# Designing a minibinder against a DinB family protein

Target, a DinB family protein from Actinomycetes: MTEQFRVDPPTVADERAMLQGYLDFHRGTLLWKLSGLTDEQLVQRAVDPSSMSLIGLVRHMSEVEKYWFHRALAGHDSPPKYWSAEFPDGDFDHVDPAIVAEDLEDFRQIVKTSDALAANYALADTFLRPGQEPPHSLRYLYMHMIQEYARHNGHADLLRQRLDGATGE

Starting binder, 66 residues: MSDFDREPKYQEIALFIARRIMAESGRADDPEALRETYSRAYDALKARGLRPMSPEEERALIDRLR

Here is the predicted structure of the unmutated complex.
Amino acid sequence: MTEQFRVDPPTVADERAMLQGYLDFHRGTLLWKLSGLTDEQLVQRAVDPSSMSLIGLVRHMSEVEKYWFHRALAGHDSPPKYWSAEFPDGDFDHVDPAIVAEDLEDFRQIVKTSDALAANYALADTFLRPGQEPPHSLRYLYMHMIQEYARHNGHADLLRQRLDGATGE
Amino acid sequence: MSDFDREPKYQEIALFIARRIMAESGRADDPEALRETYSRAYDALKARGLRPMSPEEERALIDRLR
């Protein structure tokens, strides 16, 4: 894997390019934190008593991507992939070394779909979450996604450190 | 995971429950009733502590909120 190719966000660009650049940087950072580990390490819950694992974070961000970009913004029927009312933590609880490669490919495709859907909207365009008032904008959605990834990349830093001692970005 | 991370999942479950109630009551085309029913469903899920719900528990909640 050659994921040393995270592209830094632009330091000067229009708002859309800045937001996309920061989102892409964090998406890439999450995947980079998995580099060089075995599938068994990727499912390991390395920070007791948390149920988080590195692949669980990827599965979780797939769900956050599907909720915000696919369902809320674009109105697509994109039901949860890993969790349900019966298993609300299935994204973290049902990790399995045998399906790590599938989970990673699914995340990449989900992100690709998110970007394709978002391209149909301007930052100021609004949408209504079901049962929600007031409206949300695509600008808000990008800011929220950046916040969500940044928080979980912090979790990934600690998980990685516990697994093999690696530090840094 | 913390209870903080569970709210979006339970908001979606509340919406599913509300839509099911609306369909079973013959009111699928009433947006205001849907919003009210959603709010009642989500409050009920919060009162349960945002915990896993078996299919039987889900059915019982739908019946109670109709």

The site combined target helices, bearing Y67, R71, H144 and R151, with two target loops, one around W83 to D89 and the other around R129 to E133. The binder met it mainly through helix 1, with further contacts from helices 2 and 3 and the loop between them.

Every structure and binding outcome described here was computed, not measured. Each mutant was made from the best design so far, called the parent, and compared with it. Residues belong to the binder unless identified as the target's.

## Helix 1 and the target loop around A85

P8M replaced a helix 1 proline that had no stable contact with the target. The prediction was a probable improvement. M8 packed against target Y67, so the gain may have come from covering an aromatic surface with a flexible, nonpolar side chain. Removing proline may also have steadied the helix. P8M was carried forward.

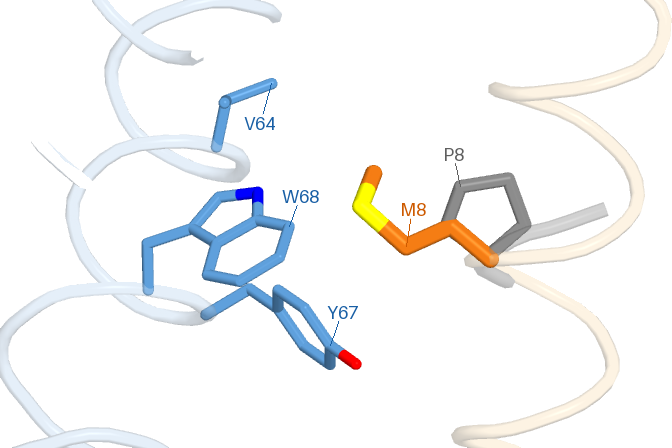
P8M, with the old side chain in gray, the new one in orange, and target V64, Y67 and W68 in blue. These views use one predicted model apiece and draw its polar contacts as dashes; the description keeps to bonds found in a majority of the models.

E58Y changed a helix 3 glutamate that only grazed target A85. This mutant was predicted to underperform the parent. Y58 did pack against target A85, so the contacts did not explain the loss.

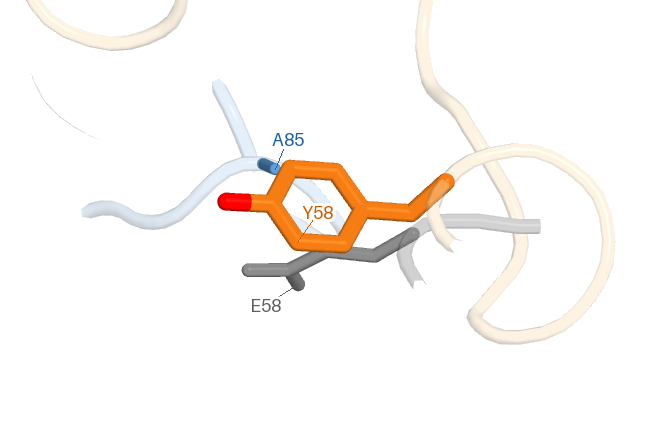
E58Y beside target A85.

F16Y and M53G came together. F16, in helix 1, had no lasting target contact, while the loop residue M53 hydrogen-bonded backbone to backbone with target A85 and E86. With both applied, binding was expected to weaken. The mutant could not be placed confidently on the target. Glycine may have made the loop too flexible to hold that pairing, but neither mutation was tested alone.

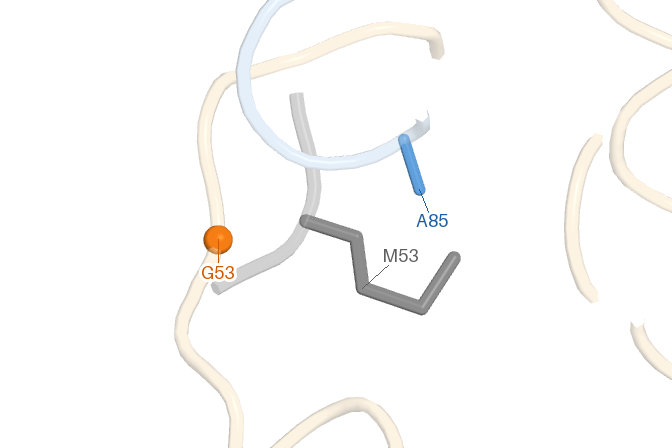
M53G near target A85, with the mutant laid onto the parent's pose.

K9D reversed the charge of a helix 1 lysine that lay against target W83, hydrogen-bonded to the backbone of target P88 and formed salt bridges with target D89 and D91. The prediction was a large impairment. No reliable pose emerged. Aspartate probably lacked the reach for those contacts and was repelled by the acidic patch.

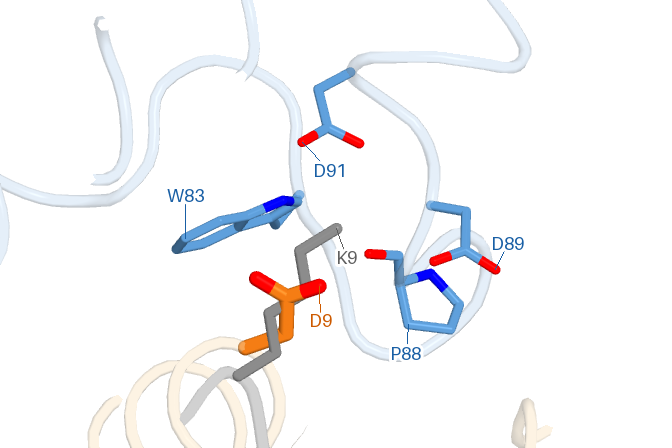
K9D with target W83, P88, D89 and D91.

## Helix 1 and the target helices

D5Q neutralized a helix 1 aspartate that touched target H60 and paired with target R151, but sat near the like charge of target E148. This mutant roughly matched the parent in predicted binding and was not kept. Q5 hydrogen-bonded to target H60 and H152. Those bonds and the relief from repulsion may have offset the lost salt bridge.

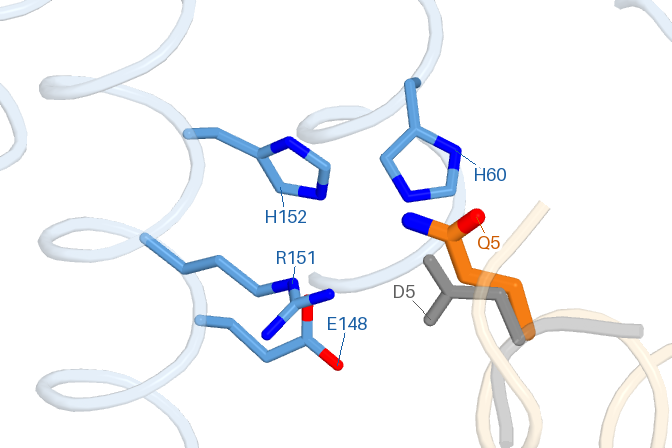
D5Q with target H60, E148, R151 and H152.

F4R replaced a helix 1 phenylalanine that rested on target H144. With this mutation, binding was expected to strengthen. R4 preserved that packing and added hydrogen bonds to target H144 and Q147. The pose also shifted, letting Q11 hydrogen-bond to target Y67 and E12 pack against target R71. Arginine probably suited this polar surface because its long stem can pack while its tip donates hydrogen bonds. F4R joined P8M in the parent.

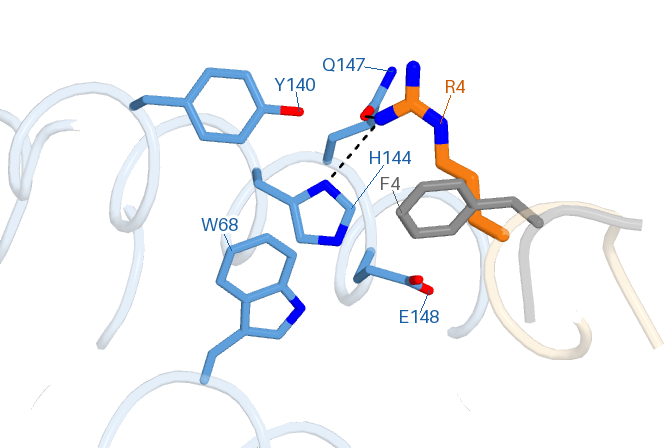
F4R with target W68, Y140, H144, Q147 and E148.

M8I and P55R altered the methionine lying against target V64 and Y67 and a helix 3 proline touching target E86. A large impairment was predicted. I8 contacted target Y67, W68 and W83, and R55 formed a salt bridge with target E86, but E12, I13 and Y38 each lost some packing. A branched side chain at position 8 or the loss of the rigid proline could have disturbed the fit; their effects could not be separated.

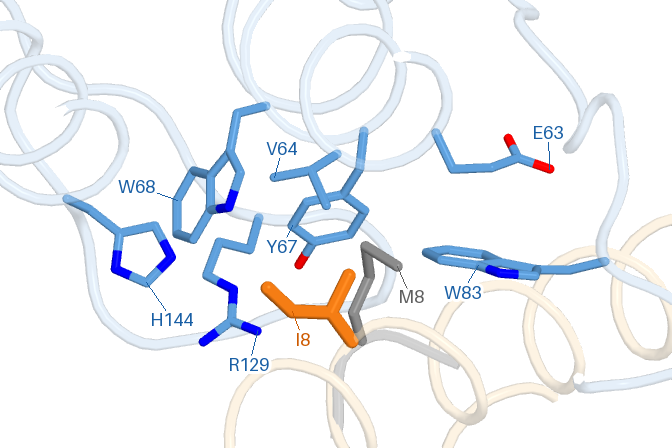
M8I among target residues including V64, Y67, W68 and W83.

## The target loop around P130

R35E and Y38F both lay in helix 2. R35 had no steady partner on the target, while Y38 packed against target P130 and G131 and hydrogen-bonded to that proline's backbone. This mutant was predicted to outperform the parent. F38 retained the packing without the hydrogen bond, and E35 made no stable contact. Helix 1 gained packing through M8, K9 and Q11, although K9 lost target D91 and I13 lost target W83. The hydroxyl appeared dispensable, but either mutation could have supplied the gain. Both were carried forward.

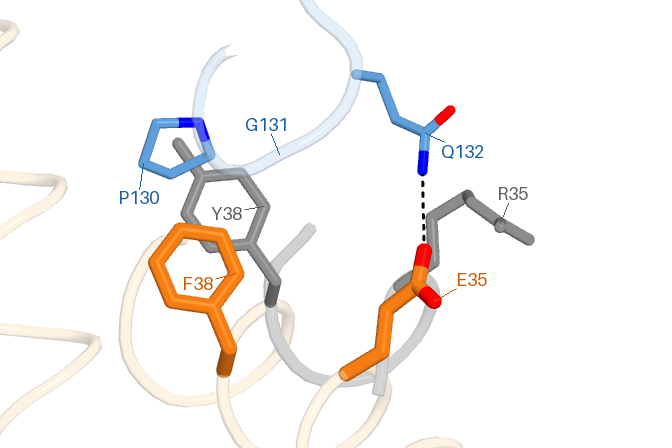
Y38F and R35E with target P130, G131 and Q132.

E7D shortened a helix 1 glutamate near the like charge of target E133. Binding was expected to weaken. D7 gained a salt bridge with target R129 but stayed close to target E133. Aspartate favors helices less than glutamate does, which may have outweighed the new pairing.

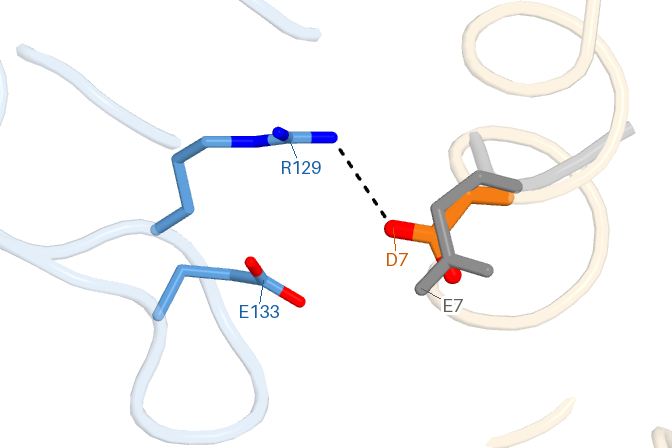
E7D with target R129 and E133.

E7D was then combined with Q11D, at a helix 1 glutamine that hydrogen-bonded to target Y67 and E133 and packed against target Y67 and P130. The prediction was a probable wash, and the parent stayed. Both aspartates paired with target R129, D11 held on to target Y67 and P130, and D7 no longer crowded target E133. Since E7D alone had fared worse, Q11D apparently compensated, perhaps through its added salt bridge.

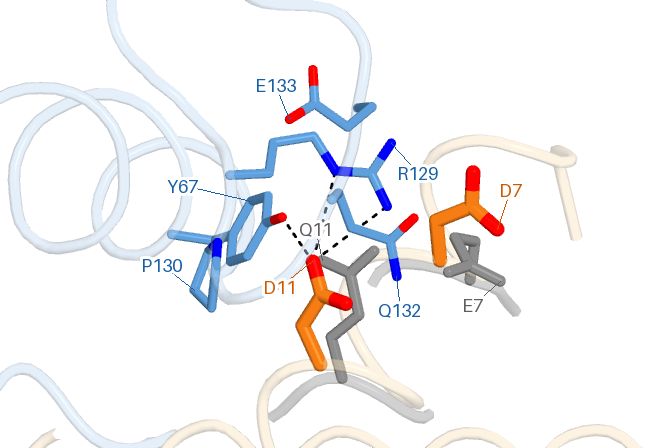
Q11D and E7D with target Y67, R129, P130, Q132 and E133.

## Along helix 1 and the binder loop

R19E reversed the charge of a helix 1 arginine that packed and formed a salt bridge with target D77, close to the positive target R71. This mutant fell short of the parent in predicted binding. E19 found no steady contact, suggesting that the attraction to target D77 had been worth more than any repulsion from target R71.

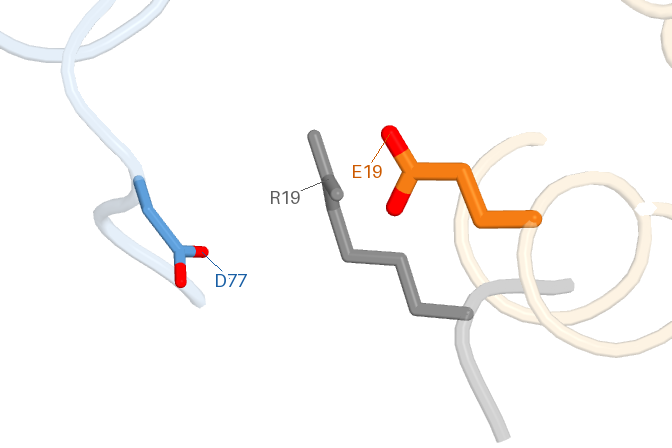
R19E beside target D77.

D5Y and M53T changed the aspartate near target E148 and the methionine that packed and paired backbones with target A85. With both applied, binding was expected to weaken greatly. The pose was too uncertain to interpret. Tyrosine may have been too bulky where glutamine had fitted, or branched threonine may have distorted the loop.

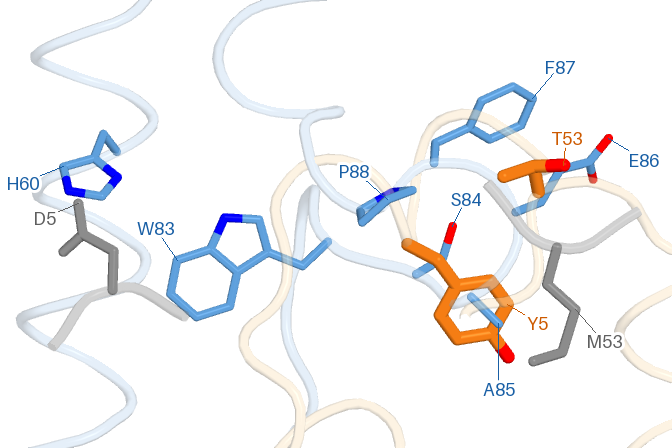
D5Y and M53T laid onto the parent's pose, with target H60 and W83 through P88.

R4H and E12W replaced two charged helix 1 residues. R4 by then touched target H144 and paired with target E148, while E12 lay against target Y67, R71 and P80 and formed a salt bridge with that arginine. The prediction was a severe impairment. H4 hydrogen-bonded to target R129, and W12 spread over a broad patch including target K66, Y67, R71, P79, P80 and W83. The extra packing apparently could not repay the lost salt bridges and the contacts given up by M8 and Q11, though neither mutation could be blamed alone.

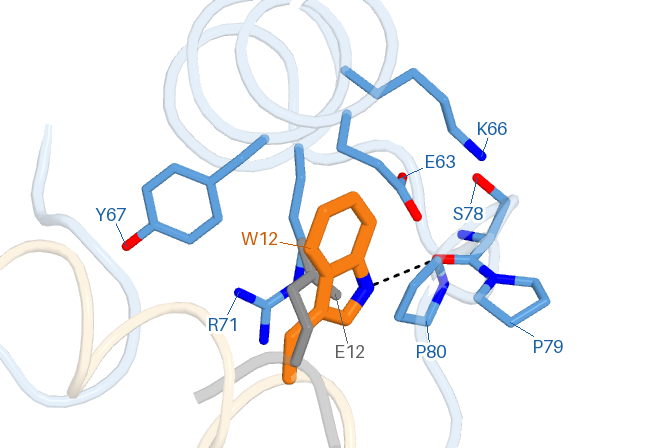
E12W among target residues including K66, Y67, R71, S78 and P80.

F16M exchanged the helix 1 phenylalanine that lacked a stable target contact. This mutant about equaled the parent in modelled binding and was not kept. M16 merely brushed target A85, consistent with a position that contributed little directly to the interface.

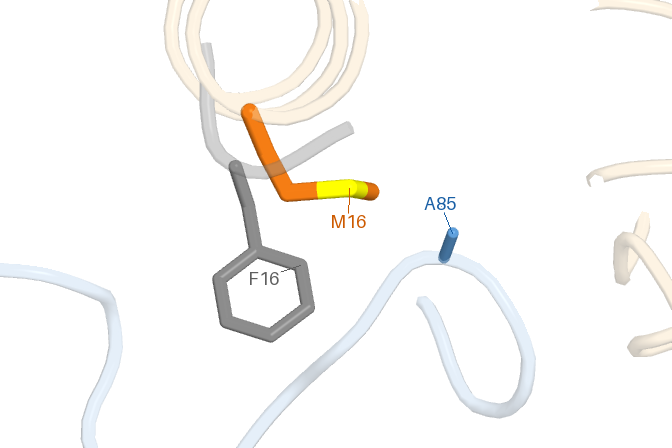
F16M near target A85.

E7D returned alongside R19K, altering the glutamate near target E133 and the arginine paired with target D77. Binding was expected to weaken. D7 again paired with target R129, and K19 kept the salt bridge to target D77 but not the packing. Because E7D alone was also unfavorable, the loss could not be pinned on lysine.

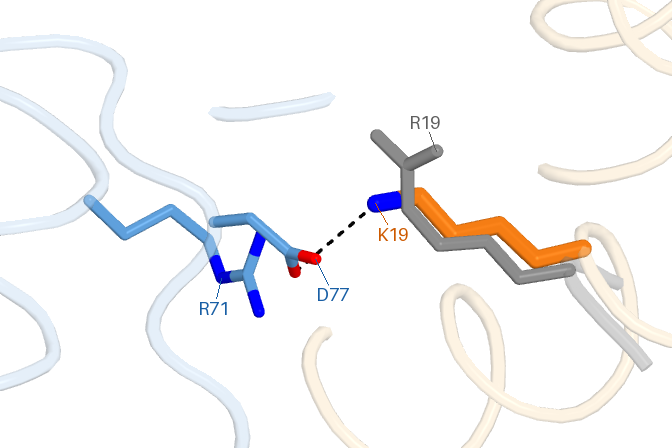
R19K with target R71 and D77.

## The target loops

R51K changed a loop arginine that only skimmed target A85 and P88. The prediction was little change, and the parent was retained. K51 made the same glancing contacts, so swapping one positive side chain for another at the rim probably mattered little.

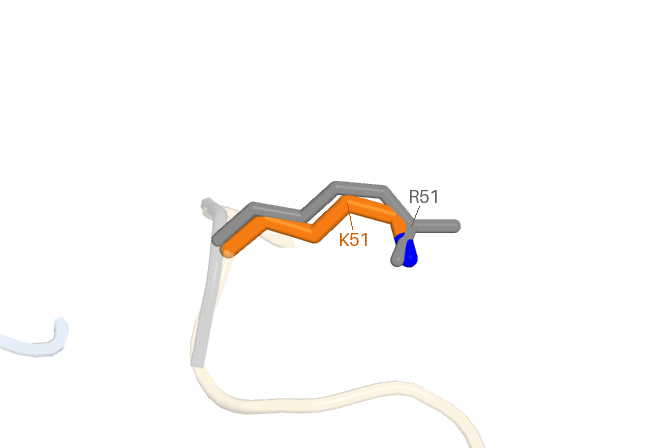
R51K, with no target residue close enough to be drawn.

I13N put a polar side chain in place of a helix 1 isoleucine that nestled against target S84, A85 and P88. This mutant was predicted to bind far worse than the parent. It had no dependable pose. Asparagine probably could not reproduce the nonpolar fit against this loop, and burying its amide without hydrogen-bond partners would be costly.

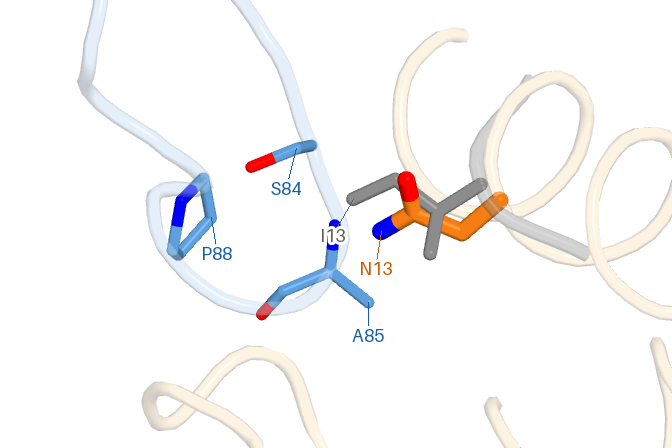
I13N with target S84, A85 and P88.

F38S removed the helix 2 ring that covered target P130 and G131. With this mutation, the hold on the target was expected to loosen. S38 made no lasting contact, and Q11 and E12 lost some packing. Tyrosine and phenylalanine had both reached this loop, so serine was probably too small.

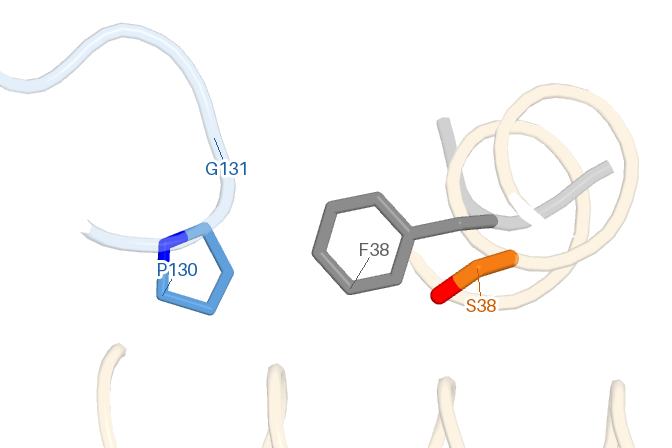
F38S with target P130 and G131.

E58K reversed the charge of the helix 3 glutamate at the edge of target A85. A large impairment was predicted. K58 packed against target A85 and formed a salt bridge with target E86, while R19 lost its packing on target D77. These contacts hardly explained so large a loss. Since tyrosine had also fared worse here, E58 may have mattered through the binder's own structure or charge balance.

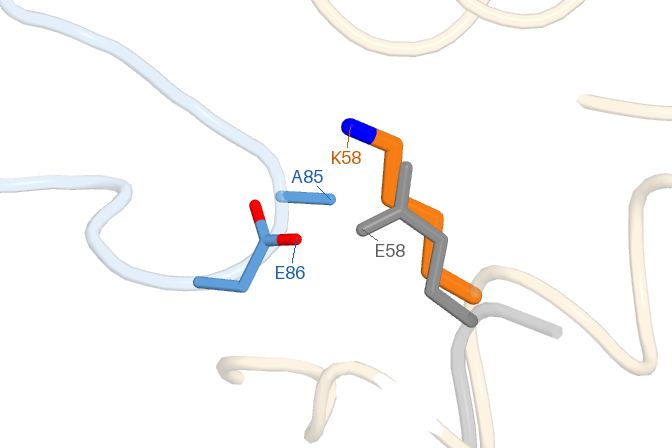
E58K with target A85 and E86.

## The whole interface

The best design carried F4R, P8M, R35E and Y38F: MSDRDREMKYQEIALFIARRIMAESGRADDPEALEETFSRAYDALKARGLRPMSPEEERALIDRLR

It was predicted to bind far better than the starting design, and its interface was modelled with confidence.

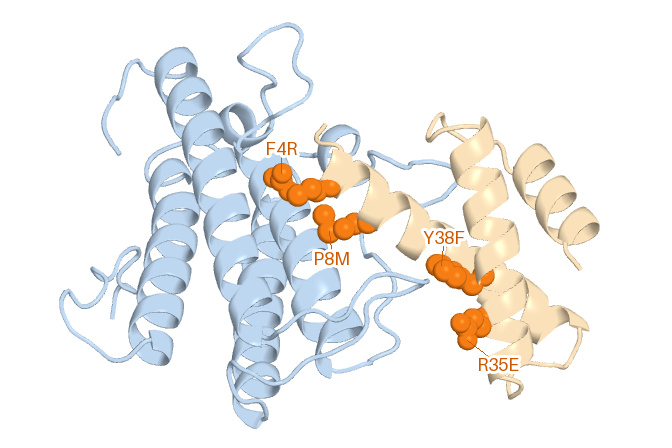
The final complex, with the target in pale blue, the binder in pale orange and the side chains that differ from the start as orange spheres.

The predictions favored an interface carried by helix 1, with long charged side chains meeting opposite charges: R4 at target E148, K9 at target D89, E12 at target R71 and R19 at target D77. Between these they favored nonpolar packing, with methionine at position 8 against target V64, Y67 and W83, and isoleucine at position 13 against target S84, A85 and P88. A polar residue at position 11 supplied a hydrogen bond to target Y67. Outside helix 1, they favored an aromatic ring at position 38 over target P130 and G131, and glutamate at position 58. Keeping M53 against target A85 and P55 against target E86 also looked prudent, although these were changed only in double mutants.

The predictions argued against reversing the charge at positions 9, 19 or 58, putting small polar residues at 13 or 38, and shortening E7 on its own. New contacts were no guarantee of progress: several mutants gained a salt bridge or broader packing and were still predicted to bind less well.